The site on shikimate kinase posed a mixed chemical problem. A binder had to pair with the backbone of an exposed strand, cover the nonpolar side chains between that strand and a helix, and accommodate a rim bearing both kinds of charge. All structures and outcomes here were computed, and none was tested by experiment.

Target sequence: MKQIALIGYRGCGKSTVGTLLAQKLDLPFYSLDQEIEKKEAKSINQIVQEKGWDYFRKIETEVLKSFEKKEGVLDCGGGIIEKETNRRILRKIPLVVFLKASLSVIHERLKDKTDRPSLTGSKDFLKEIQEVYERRIPLYEKTAHFIVEADEEAEDVAEMIRVLTIEENPF

Starting 80-residue minibinder: MKEEILDAVKKIYEKIKKAKPKFTFLPDRSEGGNEEFTKIEAYGRILELAIKLDKEAKTPEEKKELLEEIEENAKILKEN

Backbone model:
């Protein structure tokens, strides 16, 4: 198994789990949001404020396509599954894992963070998280091969994903 | 052949059993099927069946049915 994509909402632990998983498998780790920011030389907030969400989703697709055959652990942005095109690209990756954290864990990890633009126009930050997350869950589930519950310690989550890679099975 | 498959399943199940995070296998997510997708689908099914064998099967008949399905999917993993 040479390519794994991690999907899930902000605050589910994808970056931490992804870094640990990459170390366990001796693979590179990539953050697609960081790659977008490098490509545009702007933060995601700036991209969206200046050019809108439609433009950001276009760049997200372009960057995702550029990783189509790259070995590594891919930390995908929380909204990567919004476009059907992206879902199709992800389903060509050998292993896609949805890191599903509870809403309470997501709320706790994000309660003081405002580094993304509003997706719904709601000023109630926690209500926005709930609305967006609940809408996205079916999209994550139709894209991933496995759901892994992500409320546990990052090391334990990474180890479960390592076991889910066929590389460790004795068949 | 069956004994090798059963031993392999026991080894992988012991790893899963000791792990704290739960997982759910989501079948039929492949959009452009290839050999690697066929293997991941078969592996996911084996893991799901191993859990059923340990926690849900109560009769020799139920266990036999689960073991037969495990063997079917294990053949897919070995075939290339």
């Amino acid at each position: 198994m040479k390519q794994i994509a991690l999907i899930g909402y902000r605050g589910c632990g994808k970056s931490t789990v992804g870094t640990l998983l990459a170390q366990k498998l001796d693979l590179p780790f990539y953050s697609l949001d960081q790659e977008i920011e490098k490509k545009e030389a702007k933060s995601i907030n700036q991209i969206v404020q200046e050019k809108g969400w439609d433009y950001f989703r276009k760049i997200e697709t372009e960057v995702l396509k550029s990783f189509e055959k790259k070995e590594g652990v891919l930390d995908c942005g929380g909204g990567i599954i919004e476009k059907e095109t992206n879902r199709r690209i992800l389903r060509k990756i050998p292993l896609v894992v949805f890191l599903k954290a509870s809403l309470s864990v997501i709320h706790e990890r994000l309660k003081d963070k405002t580094d993304r633009p509003s997706l719904t126009g709601s000023k109630d930050f926690l209500k926005e998280i709930q609305e967006v997350y609940e809408r996205r869950i079916p999209l994550y589930e139709k894209t991933a091969h496995f759901i892994v519950e992500a409320d546990e310690e990052a090391e334990d989550v990474a180890e479960m994903i390592r076991v889910l890679t066929i590389e460790e099975n004795p068949f | 052949m069956k004994e090798e498959i059963l031993d392999a399943v026991k080894k992988i199940y012991e790893k899963i059993k000791k792990a704290k995070p739960k997982f759910t296998f989501l079948p039929d997510r492949s959009e452009g099927g290839n050999e690697e997708f066929t293997k991941i689908e078969a592996y996911g099914r084996i893991l799901e069946l191993a859990i059923k064998l340990d926690k849900e099967a109560k009769t020799p008949e139920e266990k036999k049915e689960l073991l037969e399905e495990i063997e079917e999917n294990a053949k897919i993993l070995k075939e290339n």

In the starting model, binder residues 22 to 26 ran alongside target H145 to E149, while the binder's helices met the target's C-terminal helix and tail. Below, M1 and all residues numbered above 80 belong to the target, and the rest to the binder. Each mutant was compared with the working design, the best one up to that point.

The first mutant was F23→Y + K39→D + I40→L. F23 had rested on target F146, M160 and L164, K39 had grazed I166, and I40 had lain against H145 and F146. It ranked far worse and was dropped. No reliable complex was modelled. A hydroxyl in the nonpolar surroundings of position 23 may have been costly, but the three changes could not be separated.

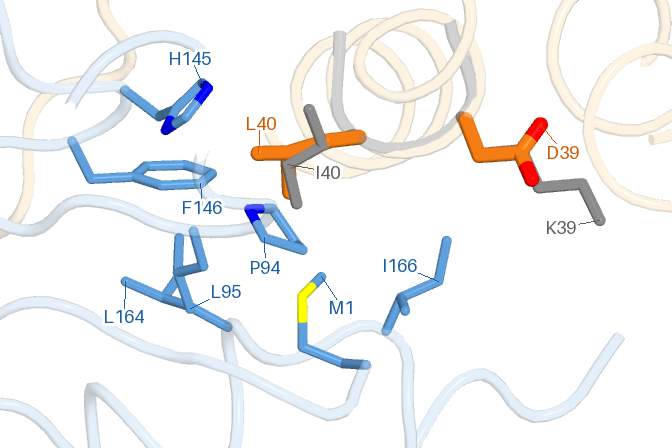
I40→L and K39→D near target H145, F146 and I166, with old side chains gray, new ones orange and target residues blue. In every panel, a dashed line is a polar contact in that particular model; only those that persist from model to model count as bonds in the text.

In K15→S + F23→Y + I46→K, the same phenylalanine changed along with K15, which had touched target V163 and formed a salt bridge with E168, and I46, which had met F171. Predicted binding was much weaker, and the starting design stayed. Again the calculation found no trustworthy placement. The shared tyrosine was a suspect, though putting lysine beside the F171 ring could also have been responsible.

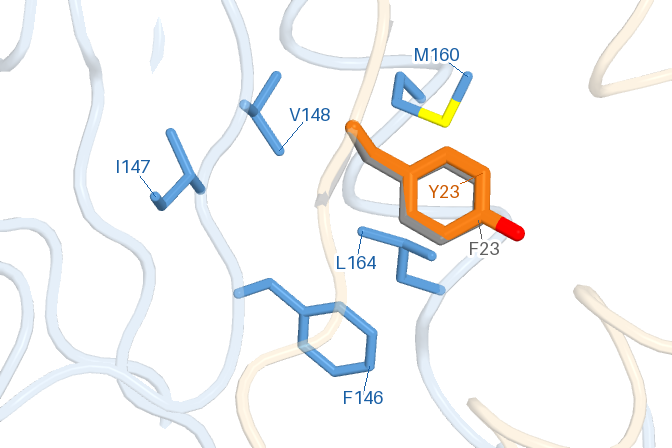
F23→Y among target F146, M160 and L164.

Next came S30→F + I40→Q + Y43→W. S30 had only brushed target R91, I40 had contacted H145 and F146, and Y43 had hydrogen-bonded to the V163 backbone while lying on L164, I166 and N169. This mutant ranked better and became the working design. F30 settled against H145, and Q40 bonded to the L164 backbone. W43 was within hydrogen-bonding reach of the backbone from V163 to T165 and extended the old packing to E168 and P170. A broader ring and better-satisfied backbone groups at the end of the target helix probably helped, although no single change could be credited.

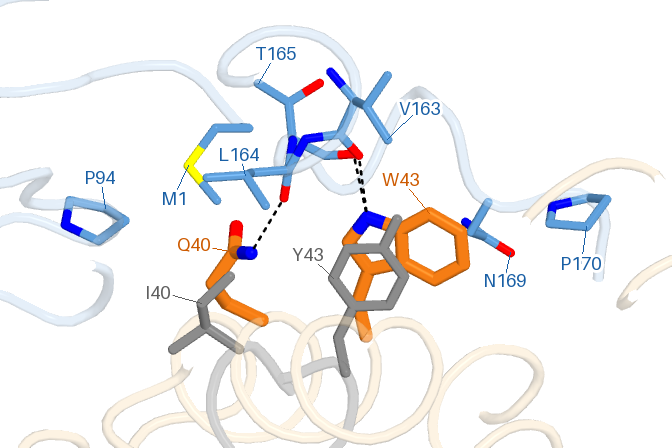
Y43→W and I40→Q beside target V163, L164, T165, N169 and P170.

F37→Q replaced a ring that had lain along target R91, K92, I93 and P94. Predicted binding was essentially unchanged, so F37 remained. The glutamine hydrogen-bonded to the backbone of R91 through I93 but packed only against K92, suggesting that the polar bonds roughly repaid the lost surface contact.

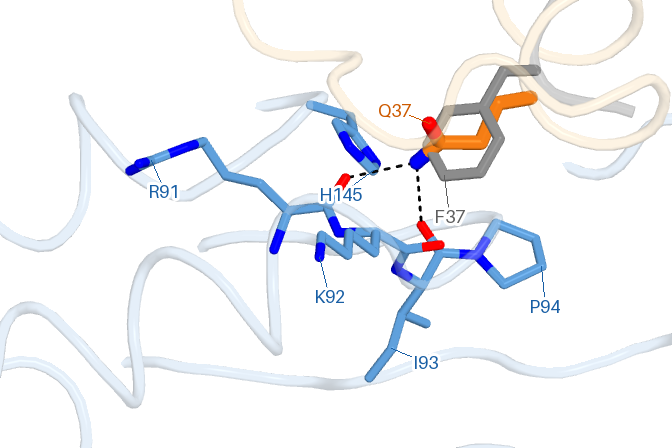
F37→Q next to target R91, K92, I93 and P94.

R29→N + F37→H changed that ring again, together with an arginine that had bonded to the backbone of target E141 and K142 and touched A144 and H145, close to the positive R91. The calculation favored the pair, and both were carried forward. N29 bonded to the E141 and A144 backbone. H37 bonded to the R91 and I93 backbone while packing against K92, I93, P94 and H145. Relief of charge repulsion may have contributed, as may histidine's ability to offer both a flat ring and hydrogen bonds.

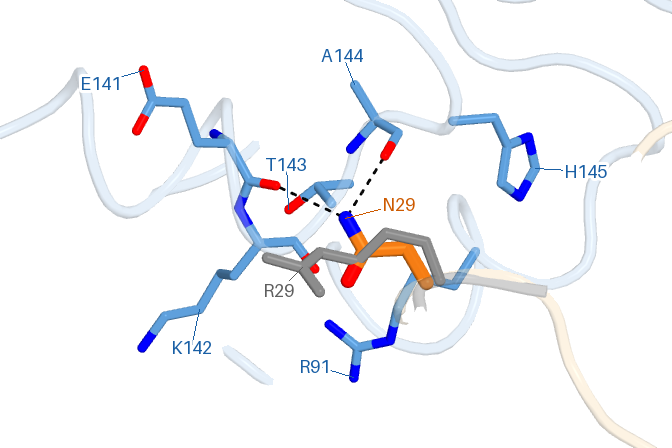
R29→N with target R91, E141, K142 and A144.

K22→Y altered a strand residue that had lain against target E149 and paired with it backbone to backbone. Predicted binding was sharply reduced, and lysine was retained. Tyrosine kept both contacts, but farther along L26 lost its packing on E141, A144 and H145, while P27 met E141 and I147. Removing a positive charge beside a glutamate, or adding bulk there, may have shifted the neighboring loop. The contacts at position 22 alone did not explain the loss.

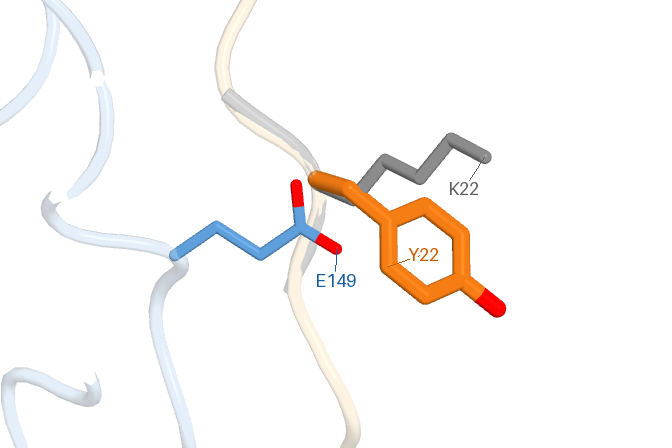
K22→Y beside target E149.

K15→Y + F30→N + I46→S involved three separate spots: K15 had touched target V163 and bonded to E168, F30 had covered H145, and I46 had met F171. The mutant ranked far worse and was set aside. Y15 kept only V163, N30 made glancing contacts, and S46 had no lasting partner. Trading two nonpolar side chains for small polar ones plausibly left too much target surface uncovered.

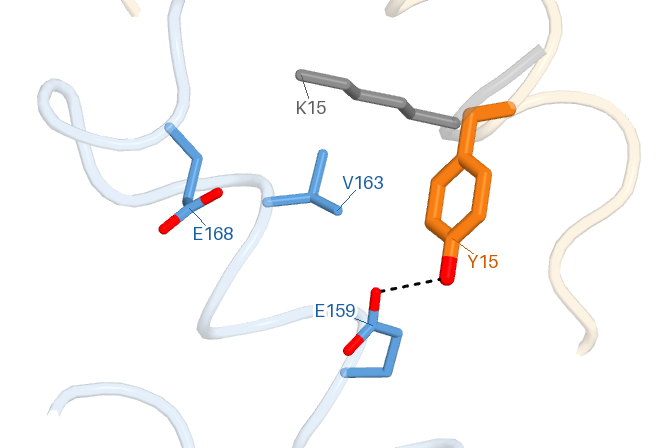
K15→Y near target E159, V163 and E168.

L26→Q changed a leucine that had packed against target E141, A144, H145 and I147, with a main-chain hydrogen bond to H145. It ranked about level with the working design and was not adopted. Glutamine preserved that bond and the packing on H145 and I147, and it bonded to the E141 backbone. The position apparently tolerated a polar side chain when the pairing survived.

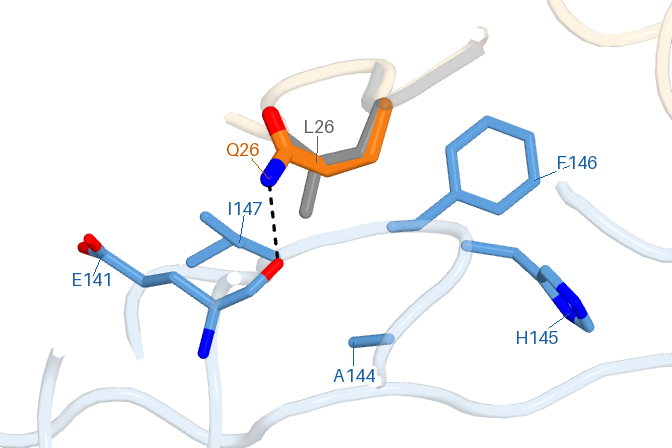
L26→Q among target E141, A144, H145 and I147.

E36→R reversed the charge of a residue that had hydrogen-bonded to the backbone of target M1. Predicted binding was weaker, so glutamate stayed. The arginine lay against R91 and H145 and bonded to the A144 backbone, while N29 lost its bonds to E141 and A144. It seemed to compete with N29, and it also returned a positive charge to the vicinity of R91.

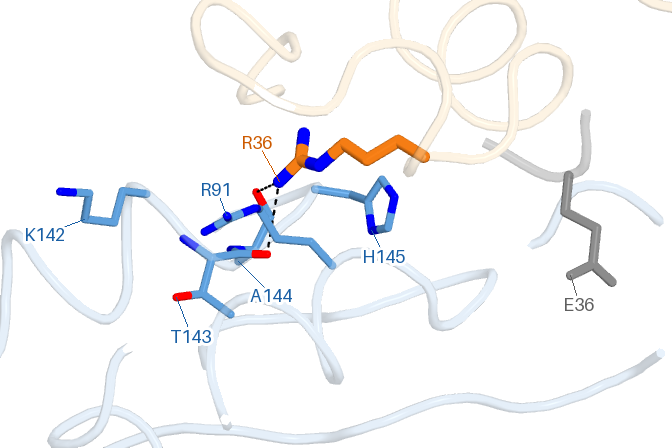
E36→R near target R91, A144 and H145, with the old binder laid onto the new pose.

P21→R + E36→S changed the same M1 partner and a proline that had nestled among target E152, D156, V157 and M160. The calculation strongly disfavored this mutant, which was discarded. It gave no dependable bound structure to inspect. Despite the nearby acids, arginine may have been too large for the spot, and the loss of E36 could have added to the cost.

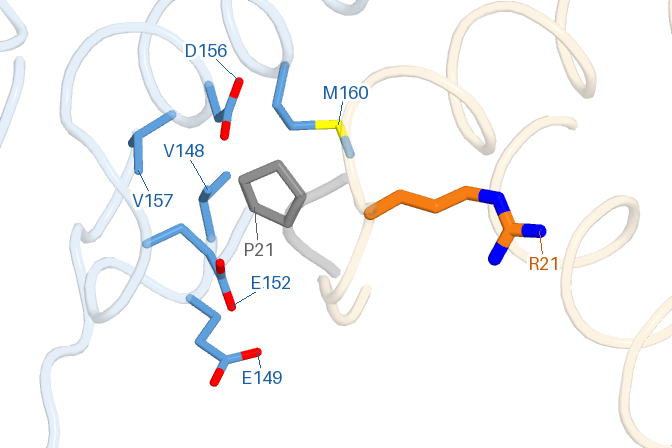
P21→R among target E152, D156, V157 and M160.

In I12→V + K15→E, the isoleucine had touched target P170 and F171, and the lysine had contacted V163 and paired with E168. Predicted binding hardly moved, and neither change was kept. V12 reached only P170. E15 formed a salt bridge with R162, though it sat near the like-charged E159. With partners of both signs available, position 15 appeared able to exchange one salt bridge for another.

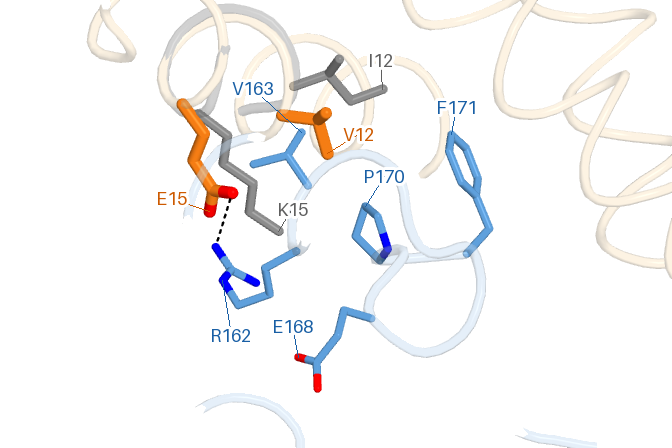
K15→E and I12→V with target R162, E168, P170 and F171.

P21→S, on its own, replaced the proline lying against target E152, D156, V157 and M160. Predicted binding improved, and serine entered the working design. It kept the M160 contact and added a hydrogen bond to the E149 backbone, while neighboring K20 went from a salt bridge with D156 to simple packing. The small polar residue probably helped by extending the hydrogen bonding along the target strand.

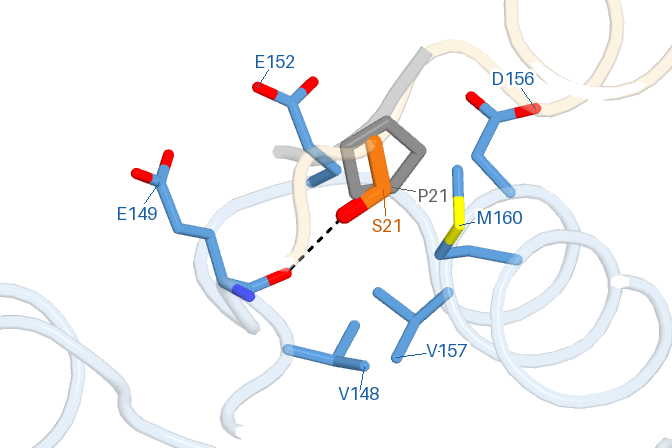
P21→S beside target E149, E152, D156 and M160.

I16→N + F25→M + E36→A followed. I16 had made marginal contact with target M160 and V163, F25 had leaned on F146, and E36 had engaged M1. The result ranked worse and was not kept. N16 had no stable contact, M25 still met F146, and A36 touched P94 instead of M1. K15 also lost V163 and its bond to the E168 backbone. Losing the M1 bond or the aromatic pairing with F146 could each have mattered.

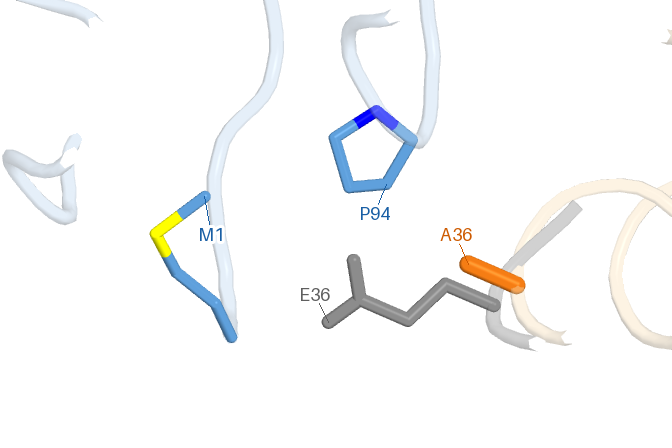
E36→A near target M1 and P94.

I70→V + K78→M changed two residues near target F171, which I70 had skimmed and K78 had packed against. The ranking was much the same, and the working design stood. Both replacements reproduced the old contacts, so the lysine had probably been contributing through its hydrocarbon stem, which methionine could mimic.

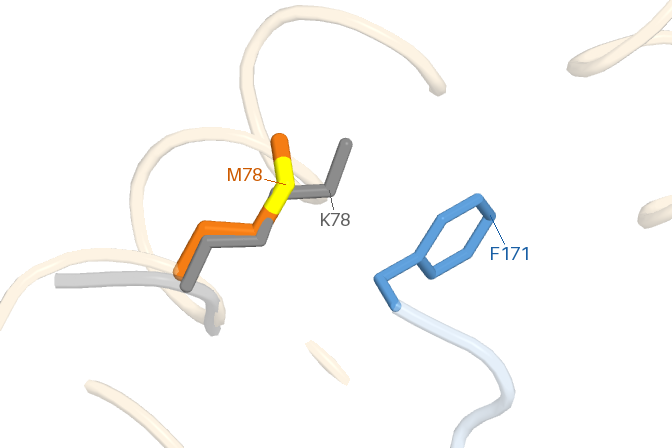
K78→M beside target F171.

In T24→I + Q40→E, the threonine had paired with target I147, and the glutamine had bonded to the L164 backbone amid L95, F146 and I166. Predicted binding fell steeply, and the pair was rejected. No convincing complex emerged. Glutamate normally cannot donate a hydrogen bond to a backbone carbonyl, and its charge would be expensive to bury here, but an effect of I24 could not be excluded.

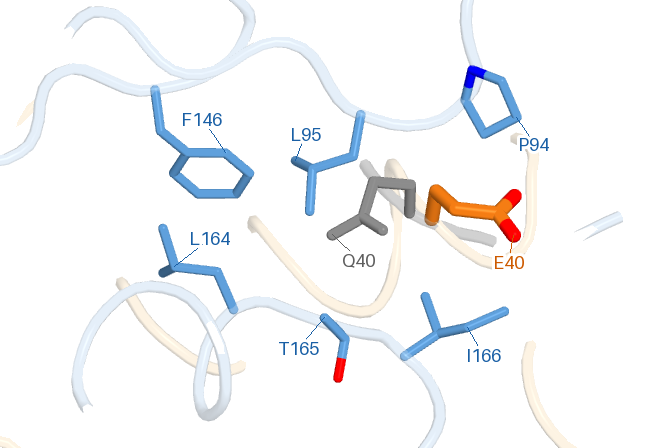
Q40→E near target L95, F146, L164 and I166, with the mutant laid onto the earlier design's pose.

K18→F + F23→L + F30→L added a ring where K18 had made no sustained contact and removed those lying on target F146, M160 and L164 (F23) and on H145 (F30). It was heavily disfavored by the calculation and went no further. F18 reached E159 and M160, and L30 kept H145, but both L23 and S21 lost M160. Leucine may have underfilled the space at position 23, with the new ring unable to compensate.

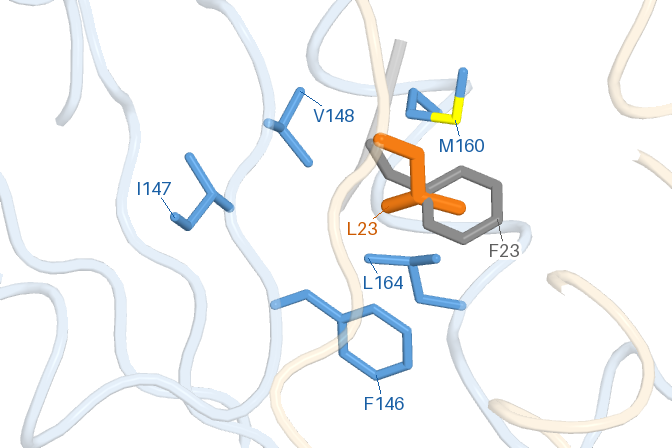
F23→L among target F146, M160 and L164.

Q40→M + W43→R replaced two residues that had bonded to the backbone around target L164 and together covered L95, F146 and much of the stretch from L164 to P170. Predicted binding was far weaker, leaving the working design in place. M40 packed on L95 and F146 without a hydrogen bond, and R43 engaged only I166. The combined loss of broad packing and bonds to the helix end was the likely cause.

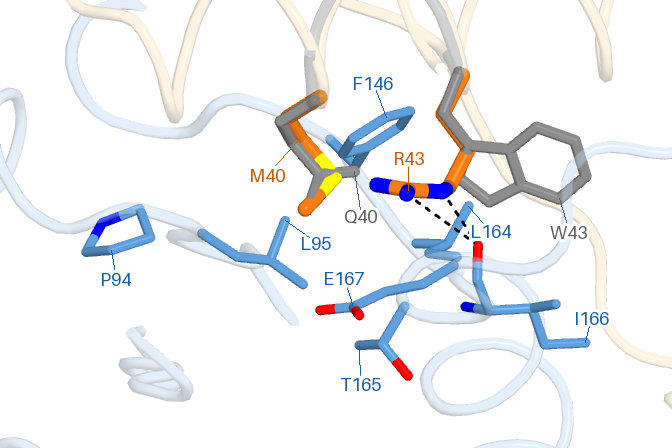
W43→R and Q40→M near target L95, F146, L164 and I166.

The best design overall carried P21→S + R29→N + S30→F + F37→H + I40→Q + Y43→W. It ranked far better than the start, and its interface was predicted with confidence.

Final sequence: MKEEILDAVKKIYEKIKKAKSKFTFLPDNFEGGNEEHTKQEAWGRILELAIKLDKEAKTPEEKKELLEEIEENAKILKEN

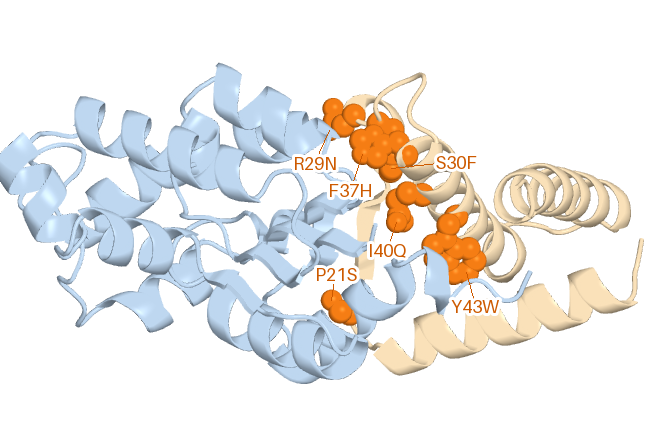
The whole final complex, with the target pale blue, the binder pale orange and the side chains that differ from the start as orange spheres.

Taken together, the predictions favored a binder that paired residues 22 to 26 with the backbone of target H145, I147 and E149, with phenylalanines at 23 and 25 over the nonpolar patch around F146. Single changes supported a small hydrogen-bonding residue at 21, lysine over tyrosine at 22, and glutamate over arginine at 36. Grouped changes pointed to side chains that both packed and bonded to target backbone: neutral amides at 29 and 40, histidine at 37 and tryptophan at 43. The favored designs also had a ring at 30 against H145 and a nonpolar residue at 46 against F171. Positions 12, 15, 26, 70 and 78 each tolerated a substitution.

The calculations argued against arginine near target R91 and, on the less certain evidence of combined changes, against tyrosine or leucine at 23, a bulky residue at 21, charge at 40 or 43, and polar side chains at 46.